# Swapping side chains on a nanobody against an SH3 domain-containing protein

The target is an SH3 domain-containing protein from Oscillatoriales, possibly just one domain of it.

Target sequence: MPQPKIYPHIIPAILAAYTILSSAALANQPPPPDAKGRFYNIDWPTWRVVDRDPRGLNCRRGPGINHSIVTRLRLMTLLTPVTPRRLEVDKDGDPWMEVRLSNGGSCFISANTWYVMPSWEEQGRR

Starting nanobody, numbered sequentially along the chain: QVQLQESGGGLVQAGGSLRLSCAASGSTLKPDIMGWYRQAPGKQRELVAHSVLGGLTIYADSVKGRFTISRDNAKNTVYLQMNSLKPEDTAVYYCNALIWTRGVGAQEYWGQGTQVTVSS

Here is the predicted structure of the unmutated complex.
Amino acid sequence: MPQPKIYPHIIPAILAAYTILSSAALANQPPPPDAKGRFYNIDWPTWRVVDRDPRGLNCRRGPGINHSIVTRLRLMTLLTPVTPRRLEVDKDGDPWMEVRLSNGGSCFISANTWYVMPSWEEQGRR
Amino acid sequence: QVQLQESGGGLVQAGGSLRLSCAASGSTLKPDIMGWYRQAPGKQRELVAHSVLGGLTIYADSVKGRFTISRDNAKNTVYLQMNSLKPEDTAVYYCNALIWTRGVGAQEYWGQGTQVTVSS
């Protein structure tokens, strides 16, 4: 027999709460992280550094801690992913995103809520 | 559940002042970053100011020298003193907080917003 179309609601309270946003806000939402804070979807125009380490967030030549550090990014620095958006998964399965630098170069940061969050702020407004 | 409650919005003449307040409740963890964003009709939400636990403050260029963010860490409350207000400052002002939780990292919370209207 085919399964009935009535699904148990996927909705723990968390998912239901997210539907209370206005129609306009629901149409343009930042990609959510997974349960461990990892971003495997980086389709969002602007990100910001949330790494509280006073030395800054390491930005590396490649995806993974085994790659050399190009620069360190300060807390709350706005970041733009390279175009087209480039997400790489390292050997441990962790996501890294490539971001543009002000000098025209690029580097990779760990795409994780410990280090980066989507931003509503537009680039070019500071 | 974490809740942010804004207050202090209203109507003011250009050149006037307002003070916004935002209190965070519903968590025993202190927010590491609290701040203010604003959104005018038909525009994207934009940063106004951040206050980072430990004293770092960050301002949008459009408000530097006119707005001052401050914190009362005992109350988990952030304030925005807005001086020399301009019609361009008219917007809904949203409180924002980042709280780091074990096993998850940063989580972001928003208030419901308070209207600031600056008449010319």

Every structure here is predicted, and every verdict on binding is computed from those models rather than measured.

## 1. G103T

Predicted binding is essentially unchanged by G103T in the nanobody's CDR3, so the starting design remains the incumbent. Glycine only grazes target K36 and W114, and threonine only grazes W114. Elsewhere, target R48 loses its hydrogen bond from binder H50 and its salt bridge with binder E108, at no evident net cost.

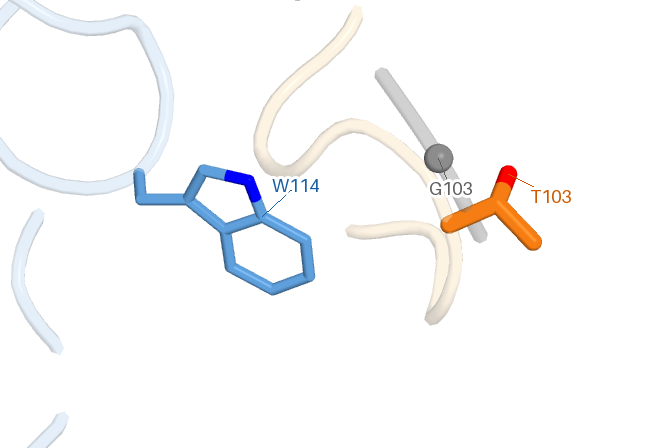
G103T beside target W114, with the old side chain in gray, the new one in orange and the target in blue. Here and below, any dashes link polar atoms that lie close in one sampled model; the text goes by what most predictions agree on, which may be fewer bonds.

## 2. A106V

With A106V in CDR3, the modelled interaction gets much weaker. Alanine rests against target M117 while its backbone hydrogen-bonds to the backbone of target T113. The mutant cannot be placed reliably on the target. A branched side chain may simply not fit where two main chains come this close.

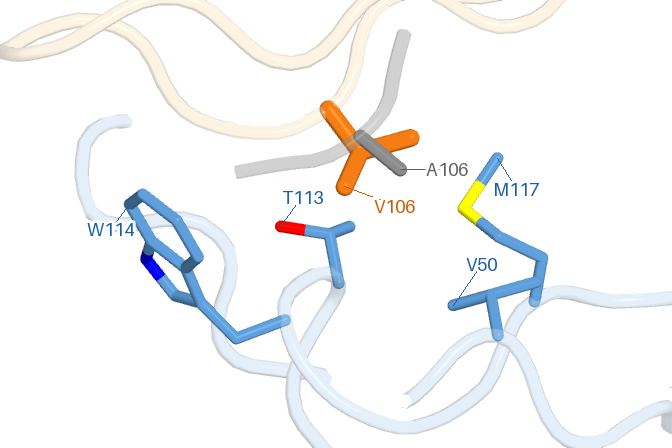
A106V laid onto the incumbent's pose, near target V50, T113, W114 and M117.

## 3. V52Y + G105W

The calculation strongly disfavors V52Y + G105W. In the incumbent, V52 of CDR2 sits against target L75, and G105 of CDR3 brushes target T113 and W114. With large aromatic rings at both sites, no convincing complex emerges. Crowding is plausible, though either swap could be responsible.

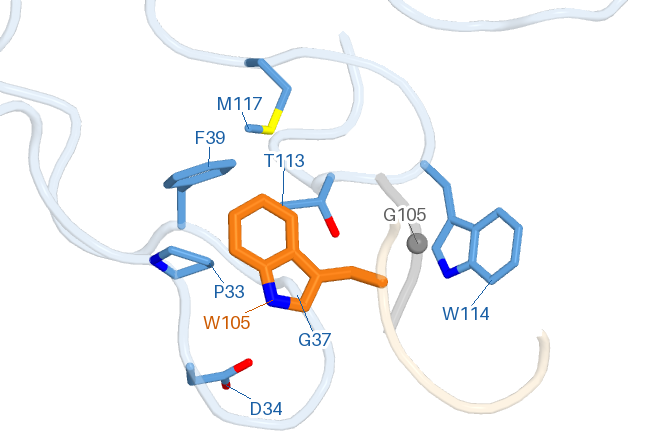
G105W overlaid on the incumbent's pose, among target residues including F39, T113, W114 and M117.

## 4. V104W

V104W in CDR3 leaves predicted binding about where it was and is not kept. Both residues hydrogen-bond to target T113 through their backbone, which may explain the tolerance for a much larger side chain. Tryptophan adds contact with target A35, but the pose shifts and binder H50 loses its hydrogen bond to target R48.

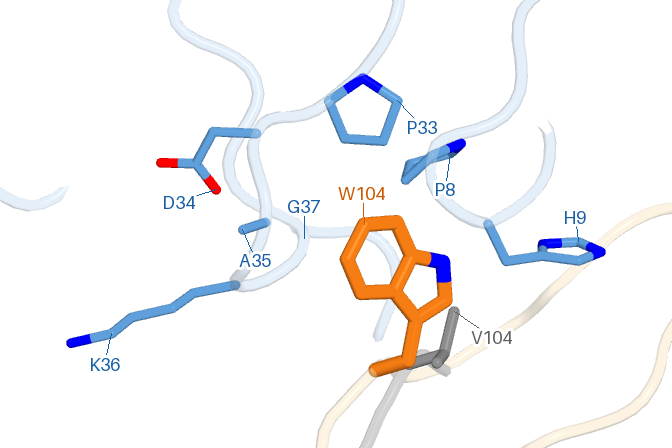
V104W with target P8, H9 and the stretch from P33 to G37.

## 5. W100Y

The CDR3 swap W100Y makes little difference to the modelled interaction, and the starting design stays. Tryptophan lies against target V50, R52 and W114. Tyrosine keeps the last two contacts and hydrogen-bonds to the V50 backbone.

In the shifted pose, binder Y37 and L47 gain contacts with target E121, and binder L98 with target V50, while binder H50 loses its hydrogen bond to target R48. Either aromatic ring seems workable in this setting.

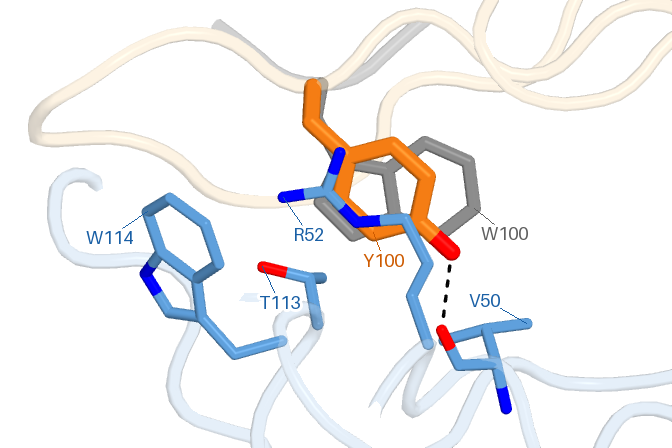
W100Y among target V50, R52, T113 and W114.

## 6. D32W + G103S

Predicted binding is improved by D32W + G103S, which becomes the incumbent. In CDR1, aspartate 32 forms a salt bridge with target R52. Tryptophan gives up that charge pair and spreads across target V50, D51, R52 and L75, while serine 103 in CDR3 merely skims target W114.

The pose moves, costing binder H50 its hydrogen bond to target R48 and binder W100 its packing against target V50. The broader contact at 32 is a tempting explanation, but this pair does not separate the two swaps.

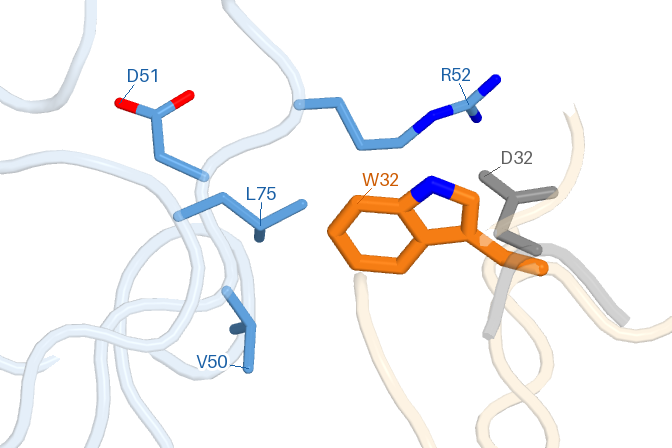
D32W with target V50, D51, R52 and L75.

## 7. W32M + L98Q

Combining W32M + L98Q sharply reduces predicted binding. Methionine replaces the broad CDR1 ring with a flexible chain. Glutamine puts a polar amide in CDR3, where leucine lightly touches target R48, V50 and M76. Either could weaken nonpolar packing, but there is no dependable model of the complex to tell us which.

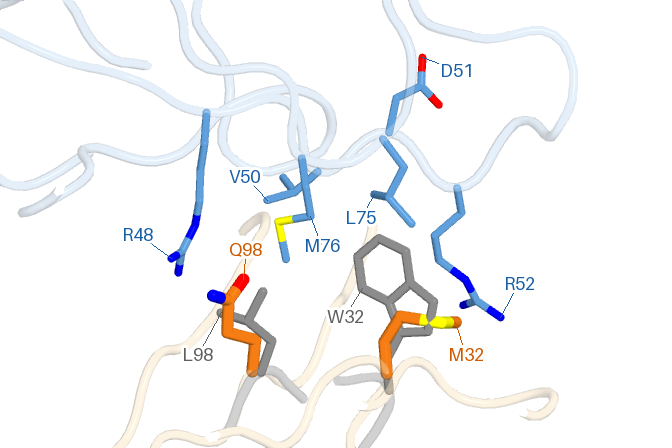
W32M + L98Q placed on the incumbent's pose, with target R48, V50, D51, R52, L75 and M76.

## 8. W32I

The modelled interaction gets much stronger with W32I, and the new incumbent carries I32 and S103. Isoleucine itself touches less of the target than tryptophan, keeping only R52.

The nanobody also resettles. Its W100 gains a hydrogen bond to the backbone of target W114, its Y37 meets target W120, and its V52 moves from target L75 to M76. Binder Q44 leaves target E122, and the salt bridge from binder E108 to target R48 goes. A smaller hydrophobic residue at 32 may let the rest of the interface seat better.

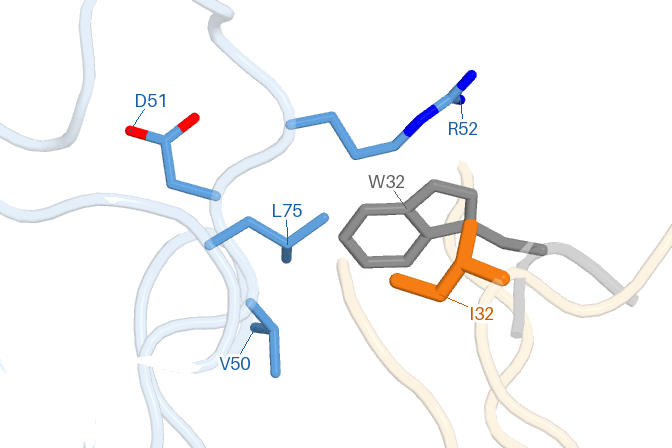
W32I next to target V50, D51, R52 and L75.

## 9. E108G

E108G, late in CDR3, is heavily disfavored by the calculation. The incumbent's glutamate makes only glancing contact with target M117, yet the mutant finds no reliable pose. Direct contacts do not explain this. Glycine might make the loop too flexible to hold its shape.

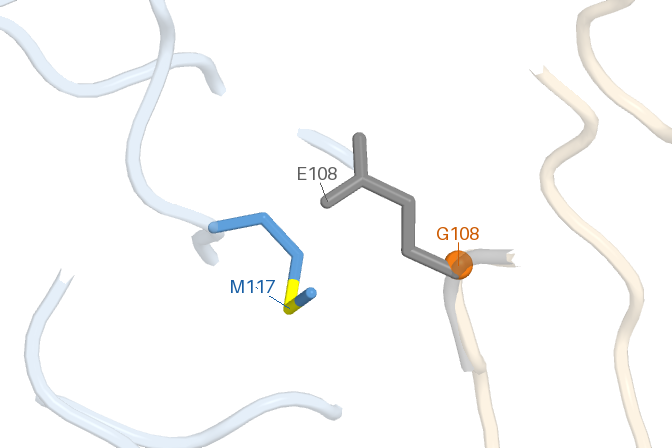
E108G superimposed on the incumbent's pose, near target M117.

## 10. I32D

Restoring the original CDR1 residue with I32D greatly reduces predicted binding. Aspartate still lies against target R52 and recovers the salt bridge, but the pose shifts. Binder W100 trades its packing and hydrogen bond with target W114 for contact with target V50, and binder A106 comes away from target M117. The charge pair apparently cannot make up for a less well seated CDR3.

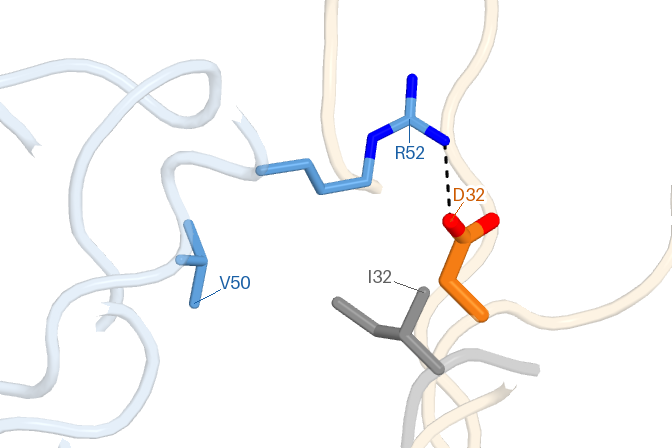
I32D alongside target V50 and R52.

## 11. W100Y + R102E

Two CDR3 swaps, W100Y + R102E, make the modelled interaction far weaker. The contacts offer little explanation. Tyrosine preserves the packing against target R52 and W114 and the hydrogen bond to the W114 backbone. Residue 102 still only grazes W114, and binder L98 even gains contact with target M117.

The charge reversal is a suspect, since W100Y alone was neutral earlier, but that comparison used a different incumbent.

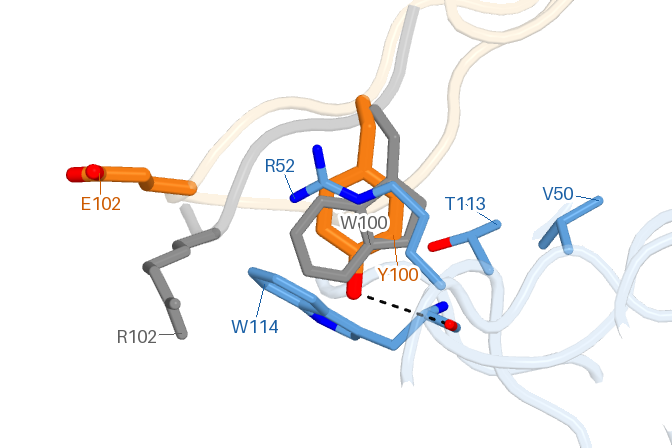
W100Y + R102E with target V50, R52, T113 and W114.

## 12. G105V

Predicted binding falls steeply with G105V. This CDR3 glycine makes only faint contact with target T113 and W114, but valine leaves the complex without a credible pose. Both neighboring binder residues hydrogen-bond to T113 through their backbones, so the loop may need glycine's small size or unusual backbone freedom here.

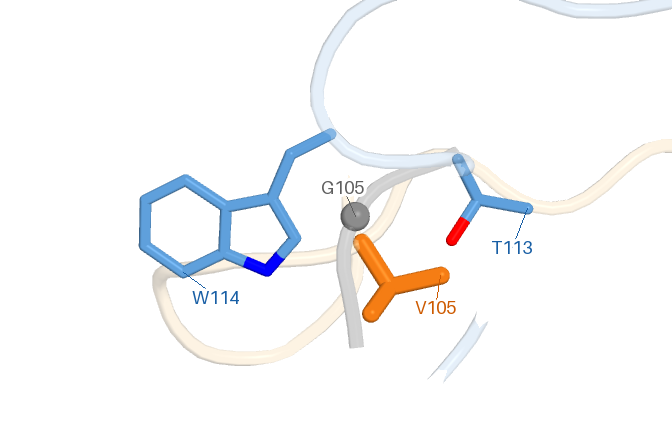
G105V laid over the incumbent's pose, beside target T113 and W114.

## 13. S103D + G105M

The calculation comes down firmly against S103D + G105M, with a large loss in predicted binding. Both CDR3 positions lightly touch target W114 in the incumbent, and the mutant's placement is uncertain. The added charge could contribute, but the result also fits the idea that 105 has no room for a bulky side chain.

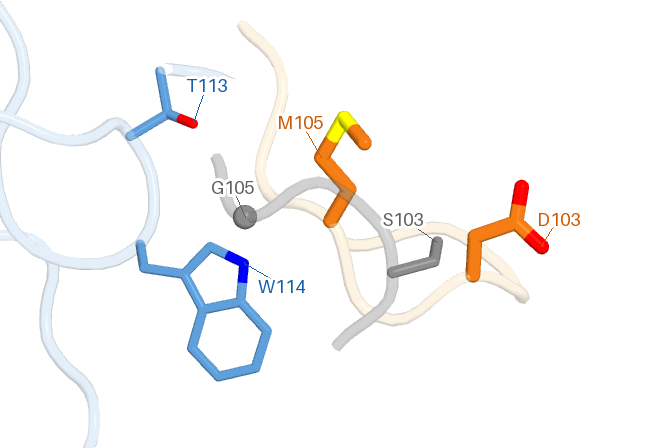
S103D + G105M mapped onto the incumbent's pose, with target T113 and W114.

## 14. V52A + R102W

For V52A + R102W, the modelled interaction is much weaker. Alanine trims a CDR2 side chain that rests on target M76, while tryptophan replaces a CDR3 positive charge near target W114. No trustworthy pose results. Lost packing, lost charge and added bulk are all possible causes.

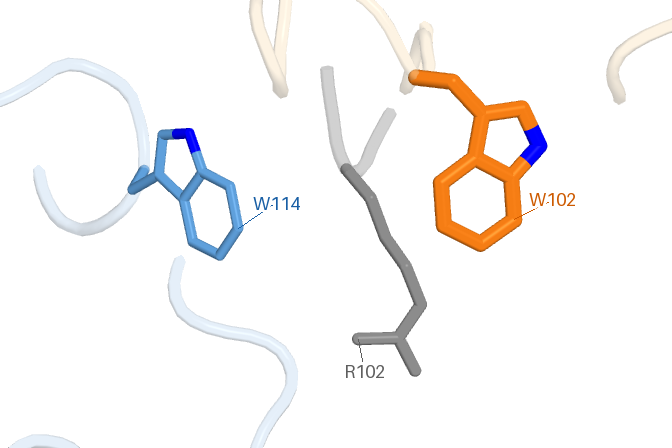
R102W set on the incumbent's pose, next to target W114.

## 15. L98W

L98W in CDR3 is strongly disfavored by the calculation. Leucine just reaches target V50 and M117, whereas tryptophan presses against M117. However, binder A106 loses its own contact with that methionine, and binder W100 loses its hydrogen bond to target W114. The large ring seems to gain its contact at the expense of the rest of the loop.

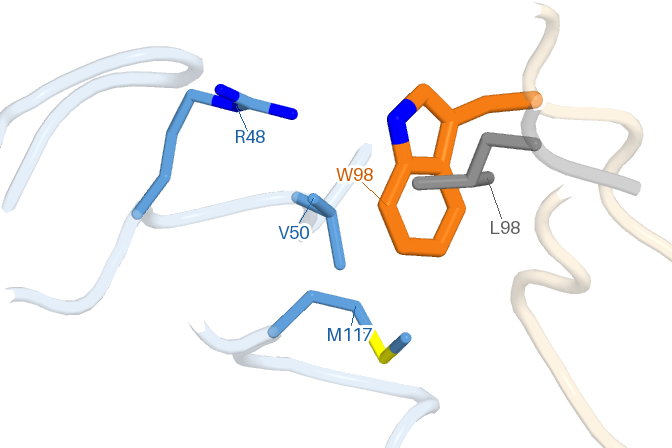
L98W among target R48, V50 and M117.

## 16. I32L

I32L improves predicted binding and is carried forward. Leucine keeps the CDR1 contact with target R52 and also reaches target L75. The two isomers are equal in size and similarly hydrophobic, so shape is the likely reason: branching farther from the backbone may bring a methyl group up to the target's leucine.

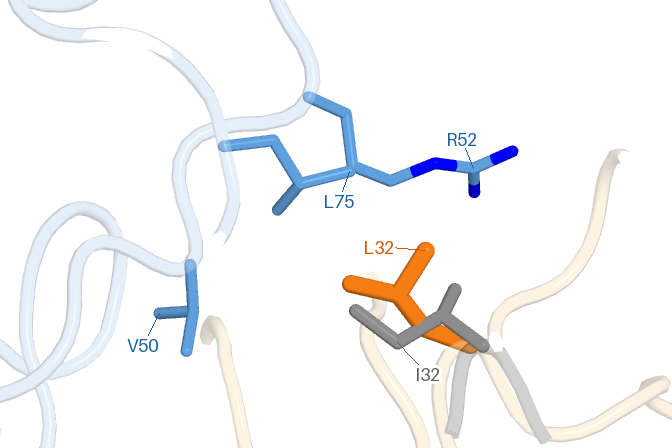
I32L with target V50, R52 and L75.

## 17. H50V

With H50V in the binder's CDR2, predicted binding is greatly reduced. Histidine nestles against target R48 and M76, while the shorter valine makes no lasting target contact. Binder W100 also loses its hydrogen bond to target W114. Binder L98 gains contact with target M117 and binder E108 pairs with target R48, but these apparently do not compensate.

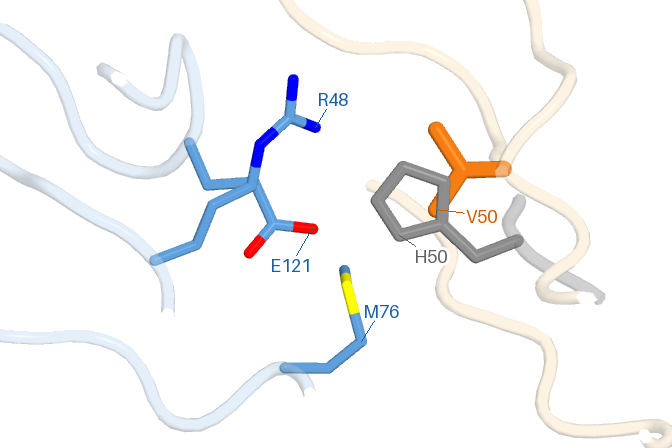
Binder H50V near target R48, M76 and E121.

## What the predictions favor

The best design overall is mutant 16, which differs from the start by D32L + G103S. Its interface is confidently modelled, and its predicted binding is much stronger than the starting nanobody's.

Final sequence: QVQLQESGGGLVQAGGSLRLSCAASGSTLKPLIMGWYRQAPGKQRELVAHSVLGGLTIYADSVKGRFTISRDNAKNTVYLQMNSLKPEDTAVYYCNALIWTRSVGAQEYWGQGTQVTVSS

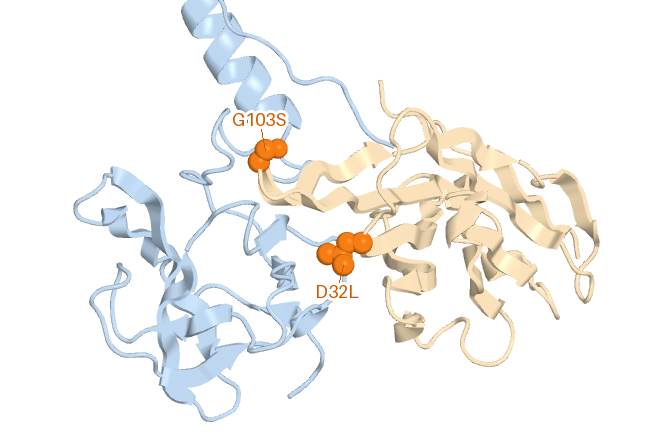
The whole final complex, with the target in pale blue, the binder in pale orange and the side chains that differ from the start as orange spheres.

At binder position 32, the predictions favor a medium-sized aliphatic side chain facing target R52 and L75. Leucine does best, followed by isoleucine, with tryptophan and aspartate well behind.

In CDR3, they favor keeping an aromatic residue at 100, where tryptophan lies against target R52 and W114 and hydrogen-bonds to the backbones of target V50 and W114. The loop's own backbone bonds to target W114 through R102, and to target T113 through V104 and A106. That close approach appears to need glycine at 105 and a small residue at 106, while 103 and 104 are more forgiving.

Around target M76, the preferred design keeps binder H50 along with hydrophobic I33, V52, L56 and I58. Framework residues Y37, R45 and W110 cover target W120, and L47 meets target E121.

The calculations argue against added bulk at binder 98, 105 or 106, valine at 50 and glycine at 108. Replacing R102 also looks risky, though it was only tested in pairs. Above all, they favor a well-seated CDR3 over a salt bridge to target R48 or R52.